# Mutating a minibinder against a DUF4219 domain-containing protein

The target is a DUF4219 domain-containing protein from Collybiopsis confluens, and the sequence used here may be just one domain of it.

Target sequence: MSETMKFAKLSNSNYNDWKSDMQAHLGEHGLWRLVCGKEPMPTKADLVKDWETKAIKAASKIYLAVGQDQKVHIREFLEDPVAMWKKLESVHVSKKPVARFNAYDDLFTISKKEDETLMDLSTRVTEAMAKIKNLRPAKFTVDELDKELEAT

The binding site is mostly helical. It combines hydrophobic target residues, including F108, L118, L121, V125, M129 and V142, with charged ones such as K133, D143 and D146. The binder is an 89-residue miniprotein that meets this surface through helices 1, 3 and 4.

Starting binder: SNFSPEQLEELRKFQRLFERLARRYGGRFPERAFERFLRELERKYPGDPEKILDKLSNGAIMFKLFMSKFGREISSDEIMELVAKTFVQ

All structures and binding outcomes here are computed, and none has been checked by experiment. Each mutant is built on and compared with the reference, the best design so far, which is initially the starting binder.

## D54→W/K64→F

If D54→W/K64→F is engineered into this binder, the target is predicted to find it a far looser partner. Both positions lie in helix 3. The binder's D54 forms a salt bridge with target K133, whereas tryptophan only rests against K133, R136 and F140. At position 64, phenylalanine still touches target F108 and L149 but gives up the lysine's hydrogen bonds to L149 and T152.

Trading polar pairings for aromatic bulk may be the cost, though neither mutation can be blamed individually. The reference stays.

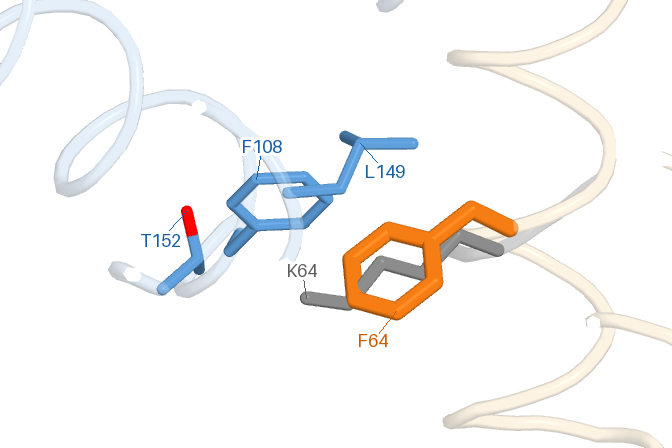
Close-up of K64→F with target F108, L149 and T152, showing the old side chain in gray, the new one in orange and target residues in blue. The close-ups each come from a single predicted structure, whose polar contacts are dashed; some don't hold up in repeat predictions, and the text doesn't count them.

## N58→D

Under N58→D, predicted binding to the target is better. The asparagine, in helix 3, lies against target M129. Aspartate is almost the same size and keeps that contact, while also reaching target K133 to form a salt bridge. The added negative charge beside a lysine probably explains the gain, even though the binder's M62 loses touch with M129. This mutant becomes the reference.

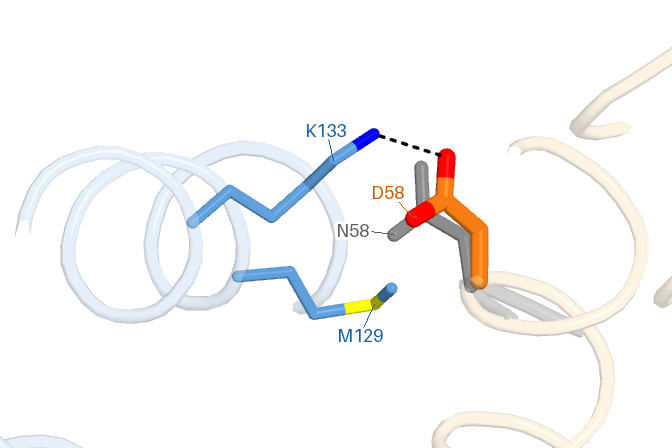
Close-up of N58→D with target M129 and K133.

## F70→D

Once F70→D is in the sequence, affinity is expected to be lower. The binder's F70, in helix 3, covers target L118, L121 and K112. Aspartate makes no lasting contact, even with the lysine, and the binder's F66 also loses its contact with target S122. A short, charged side chain seems poorly suited to covering two leucines, and the reference keeps F70.

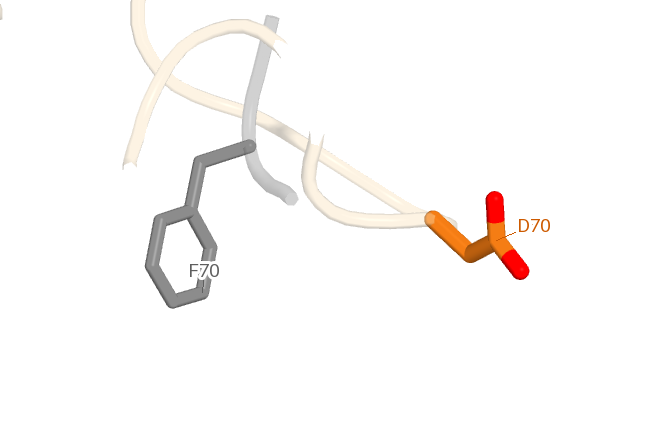
Close-up of F70→D, with the old binder superimposed on the new pose.

## D54→E/M62→I

The predicted consequence of D54→E/M62→I is greatly weakened binding. Glutamate at 54 preserves the salt bridge with target K133. At 62, also in helix 3, methionine touches target S122 and V125, while isoleucine touches V125 and M129.

These modest shifts do not explain so large a drop. The longer acid or the stiffer, branched isoleucine could fit poorly, but the pair cannot tell us which. Neither is kept.

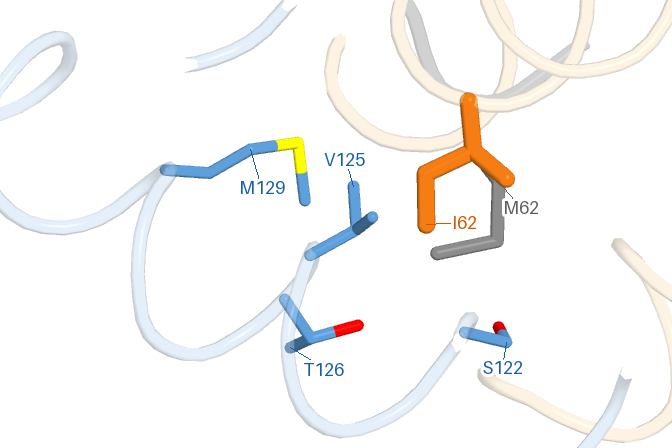
Close-up of M62→I with target S122, V125, T126 and M129.

## E10→G

The E10→G variant probably binds about as strongly as the reference, according to the prediction. In helix 1, the binder's E10 leans on target V142 and hydrogen-bonds to its backbone. Glycine hardly reaches V142, while a hydrogen bond appears elsewhere, between binder S57 and target R136. The glutamate's contacts therefore look dispensable, but removing them brings no advantage, so E10 stays.

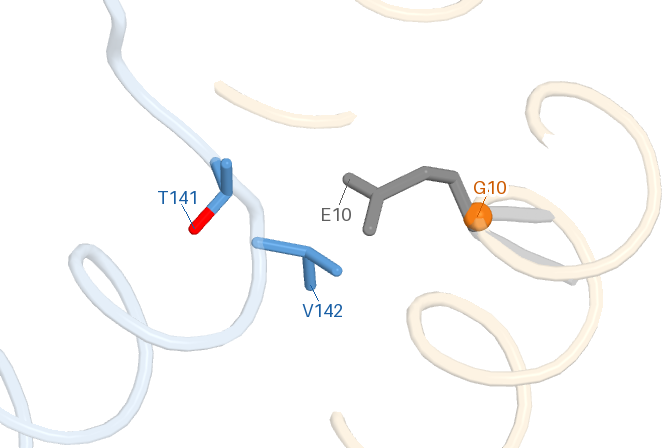
Close-up of E10→G with target T141 and V142.

## F66→Y

For F66→Y, predicted binding moves in no clear direction. The binder's F66, in helix 3, sits against target L118, L121 and S122. Tyrosine keeps the leucine contacts and adds hydrogen bonds to the backbone of L118 and S122. A buried hydroxyl must give up its bonds to water, which may cancel what it gains here. The reference is unchanged.

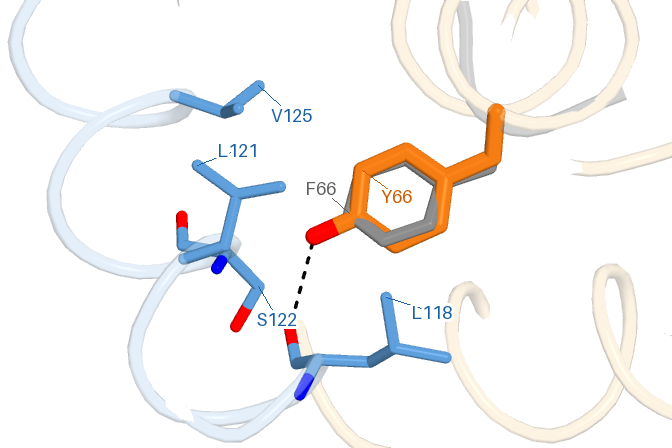
Close-up of F66→Y with target L118, L121, S122 and V125.

## F14→W/L82→G

With F14→W/L82→G engineered in, the target is expected to find the binder a much looser partner. In the reference, F14 in helix 1 touches target V142, and L82 in helix 4 touches target L118 and M119. The mutant cannot be placed reliably on the target, so its contacts are unknown.

Tryptophan may crowd its surroundings, while glycine removes a hydrophobic side chain and tends to destabilize helices. Either could be responsible, and both are dropped.

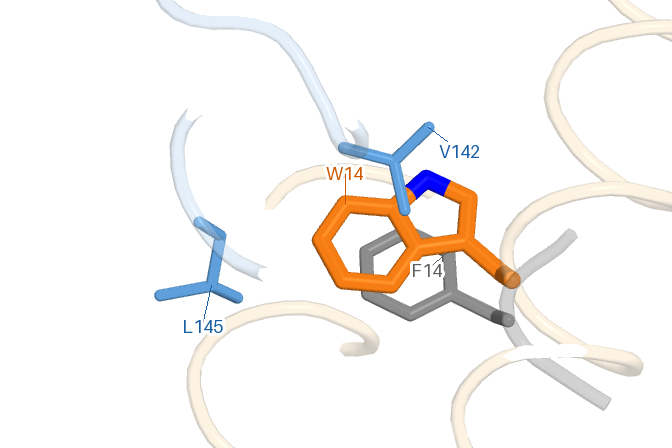
Close-up of F14→W with target V142 and L145.

## E10→V

Under E10→V, modelled binding is essentially unaffected. Valine keeps the contact with target V142 but cannot make the glutamate's hydrogen bond to its backbone. As with glycine, losing that bond seems to cost little, and a hydrophobic side chain offers no evident benefit. The reference keeps E10.

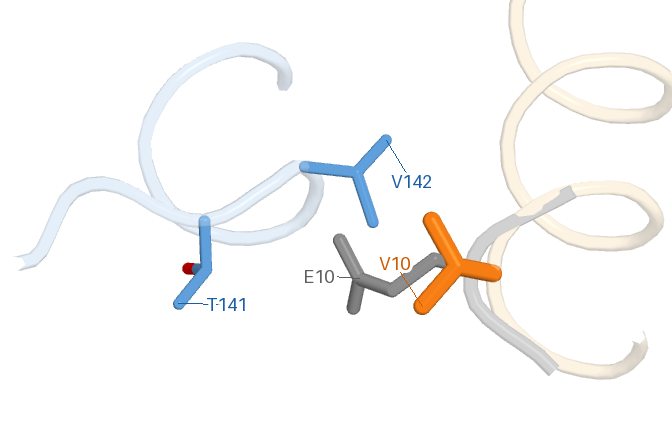
Close-up of E10→V with target T141 and V142.

## F14→L/L21→F

Once F14→L/L21→F is in the sequence, predicted affinity is higher. Both positions are in helix 1. Leucine at 14 maintains the contact with target V142, and phenylalanine at 21 reaches target L149, where the original leucine had no steady partner. Binder L17 and I61 also gain contacts with target L145 and L149, respectively, and binder R20 gains a salt bridge with target E150.

Moving bulk along the helix may seat it better, although the credit belongs to the pair. Both mutations enter the reference.

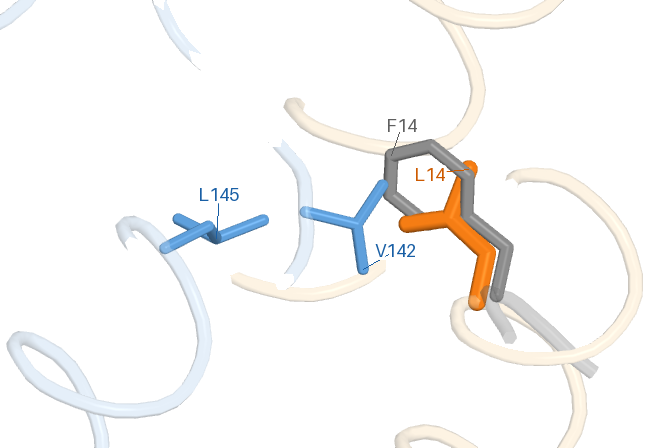
Close-up of F14→L with target V142 and L145.

## D58→A

The computed consequence of D58→A is weakened binding. Alanine loses the aspartate's salt bridge with target K133 and only grazes M129. Aspartate thus outperforms both asparagine and alanine, which supports the inference that negative charge is what this position needs. D58 is retained.

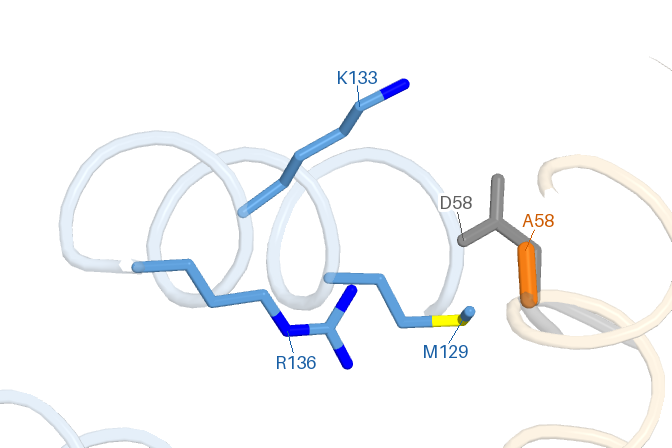
Close-up of D58→A with target M129, K133 and R136.

## E10→Q

The E10→Q variant is predicted to bind about as strongly as the reference. Glutamine reproduces both the contact with target V142 and the hydrogen bond to its backbone. A backbone partner does not require a charged side chain, so the neutral amide appears to serve equally well. The reference stays.

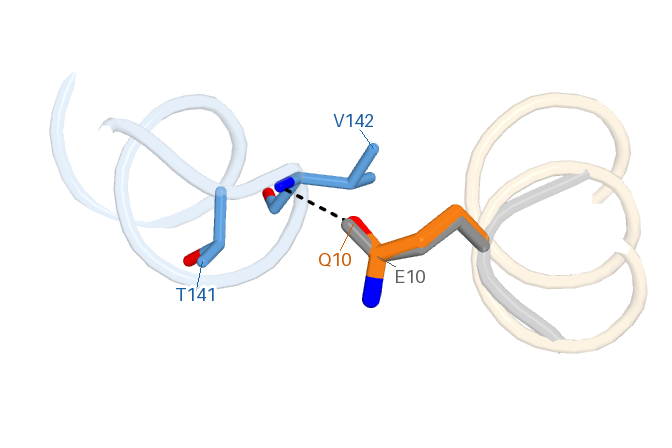
Close-up of E10→Q with target T141 and V142.

## L65→Y

For L65→Y, the direction of predicted binding is upward. The leucine, in helix 3, touches target L107, F108 and V125. Tyrosine keeps all three, extends to I110 and L121, and hydrogen-bonds to the backbone of I110, a bond that the binder's K69 gives up. Binder M62 also gains contacts with target T126 and M129.

The ring probably fills this hydrophobic patch more completely while its hydroxyl finds a partner in the adjoining loop. Unlike tyrosine at 66, it widens the hydrophobic contact. This mutant becomes the reference.

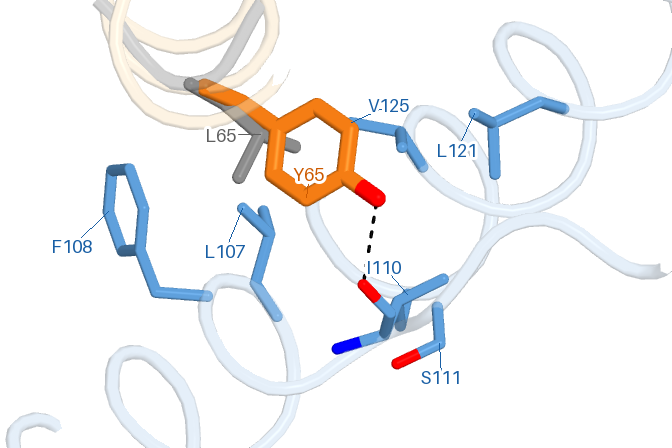
Close-up of L65→Y with target L107, F108, I110, S111, L121 and V125.

## F70→M

If F70→M is introduced, the target is predicted to find the binder much the same partner. Methionine holds on to target L118 but loses the phenylalanine's contacts with K112 and L121. Set beside the aspartate result, this suggests that hydrophobic character matters more here than the ring itself. F70 remains in the reference.

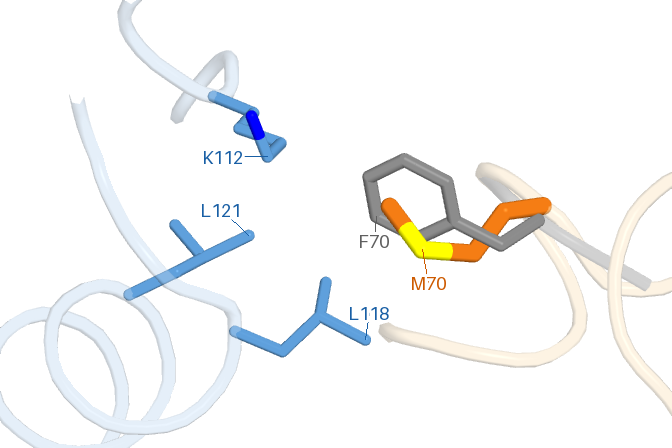
Close-up of F70→M with target K112, L118 and L121.

## R24→I

Under R24→I, expected binding is about the same. The binder's R24, in helix 1, forms a salt bridge with target E150, whereas isoleucine finds no stable partner. The bridge may be redundant, since binder R20 also pairs with E150. The mutation is not carried forward.

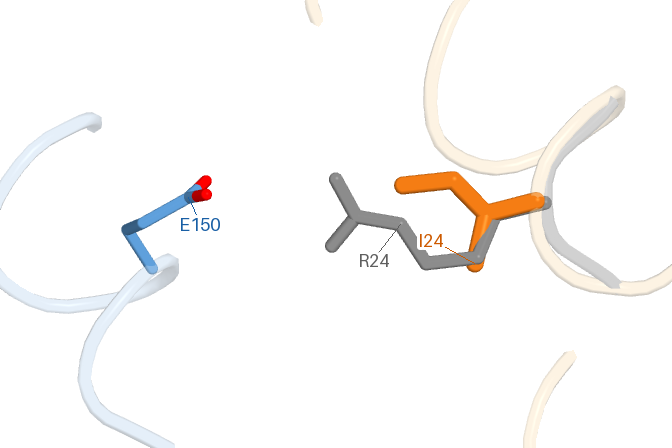
Close-up of R24→I with target E150.

## E10→R

With E10→R in the sequence, computed affinity is practically unchanged. Arginine still rests on target V142 but lacks the hydrogen bond to its backbone. Even reversing the charge has little effect, which, together with glycine, valine and glutamine, marks position 10 as permissive. E10 stays.

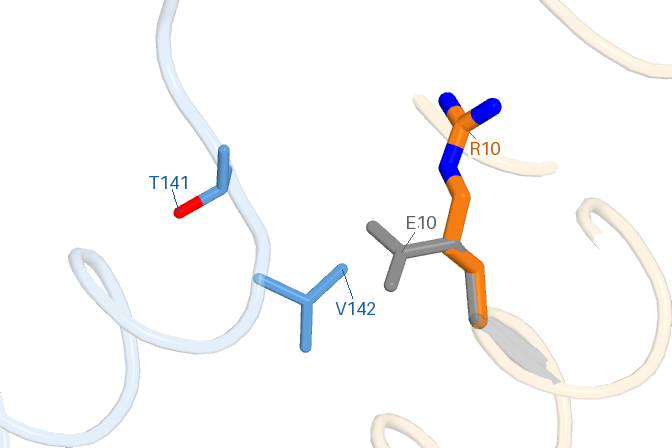
Close-up of E10→R with target T141 and V142.

## L17→I

The predicted consequence of L17→I is preserved binding. In helix 1, leucine touches target L145 and D146, while isoleucine touches only D146. Binder I61 also lies against L145 in the reference, which may make the loss tolerable. L17 is kept.

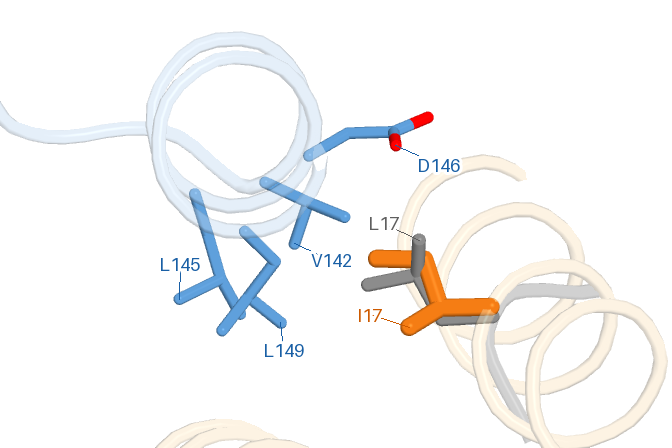
Close-up of L17→I with target V142, L145, D146 and L149.

## The resulting design

The best design carries F14→L/L21→F/N58→D/L65→Y. It is predicted to bind far better than the starting binder, and its interface is modelled with confidence.

Final binder: SNFSPEQLEELRKLQRLFERFARRYGGRFPERAFERFLRELERKYPGDPEKILDKLSDGAIMFKYFMSKFGREISSDEIMELVAKTFVQ

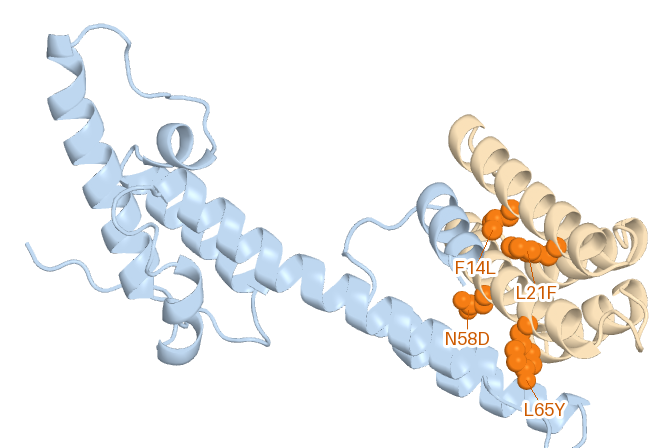
The whole final complex, with the target in pale blue, the binder in pale orange and side chains that differ from the start as orange spheres.

## What this target wants from a binder

The predictions favor a hydrophobic face on helix 3, where binder I61, M62, Y65, F66 and F70 cover target residues including L107, F108, L118, L121, V125 and M129. Tyrosine suits position 65, where it also reaches the backbone of target I110. Position 66 accepts either phenylalanine or tyrosine, and position 70 accepts phenylalanine or methionine but disfavors aspartate.

Beside this face, they favor an acid at binder position 58 to pair with target K133. In helix 1 they favor L14 and F21 together, against target V142 and L149. Position 10 tolerates varied chemistry, and isoleucine is acceptable at 17 or 24.

The combinations to avoid are D54→W/K64→F, D54→E/M62→I and F14→W/L82→G. Because these mutations are tested only in pairs, the cautious course is to keep the binder's D54, M62, K64 and L82, and to leave tryptophan out of position 14.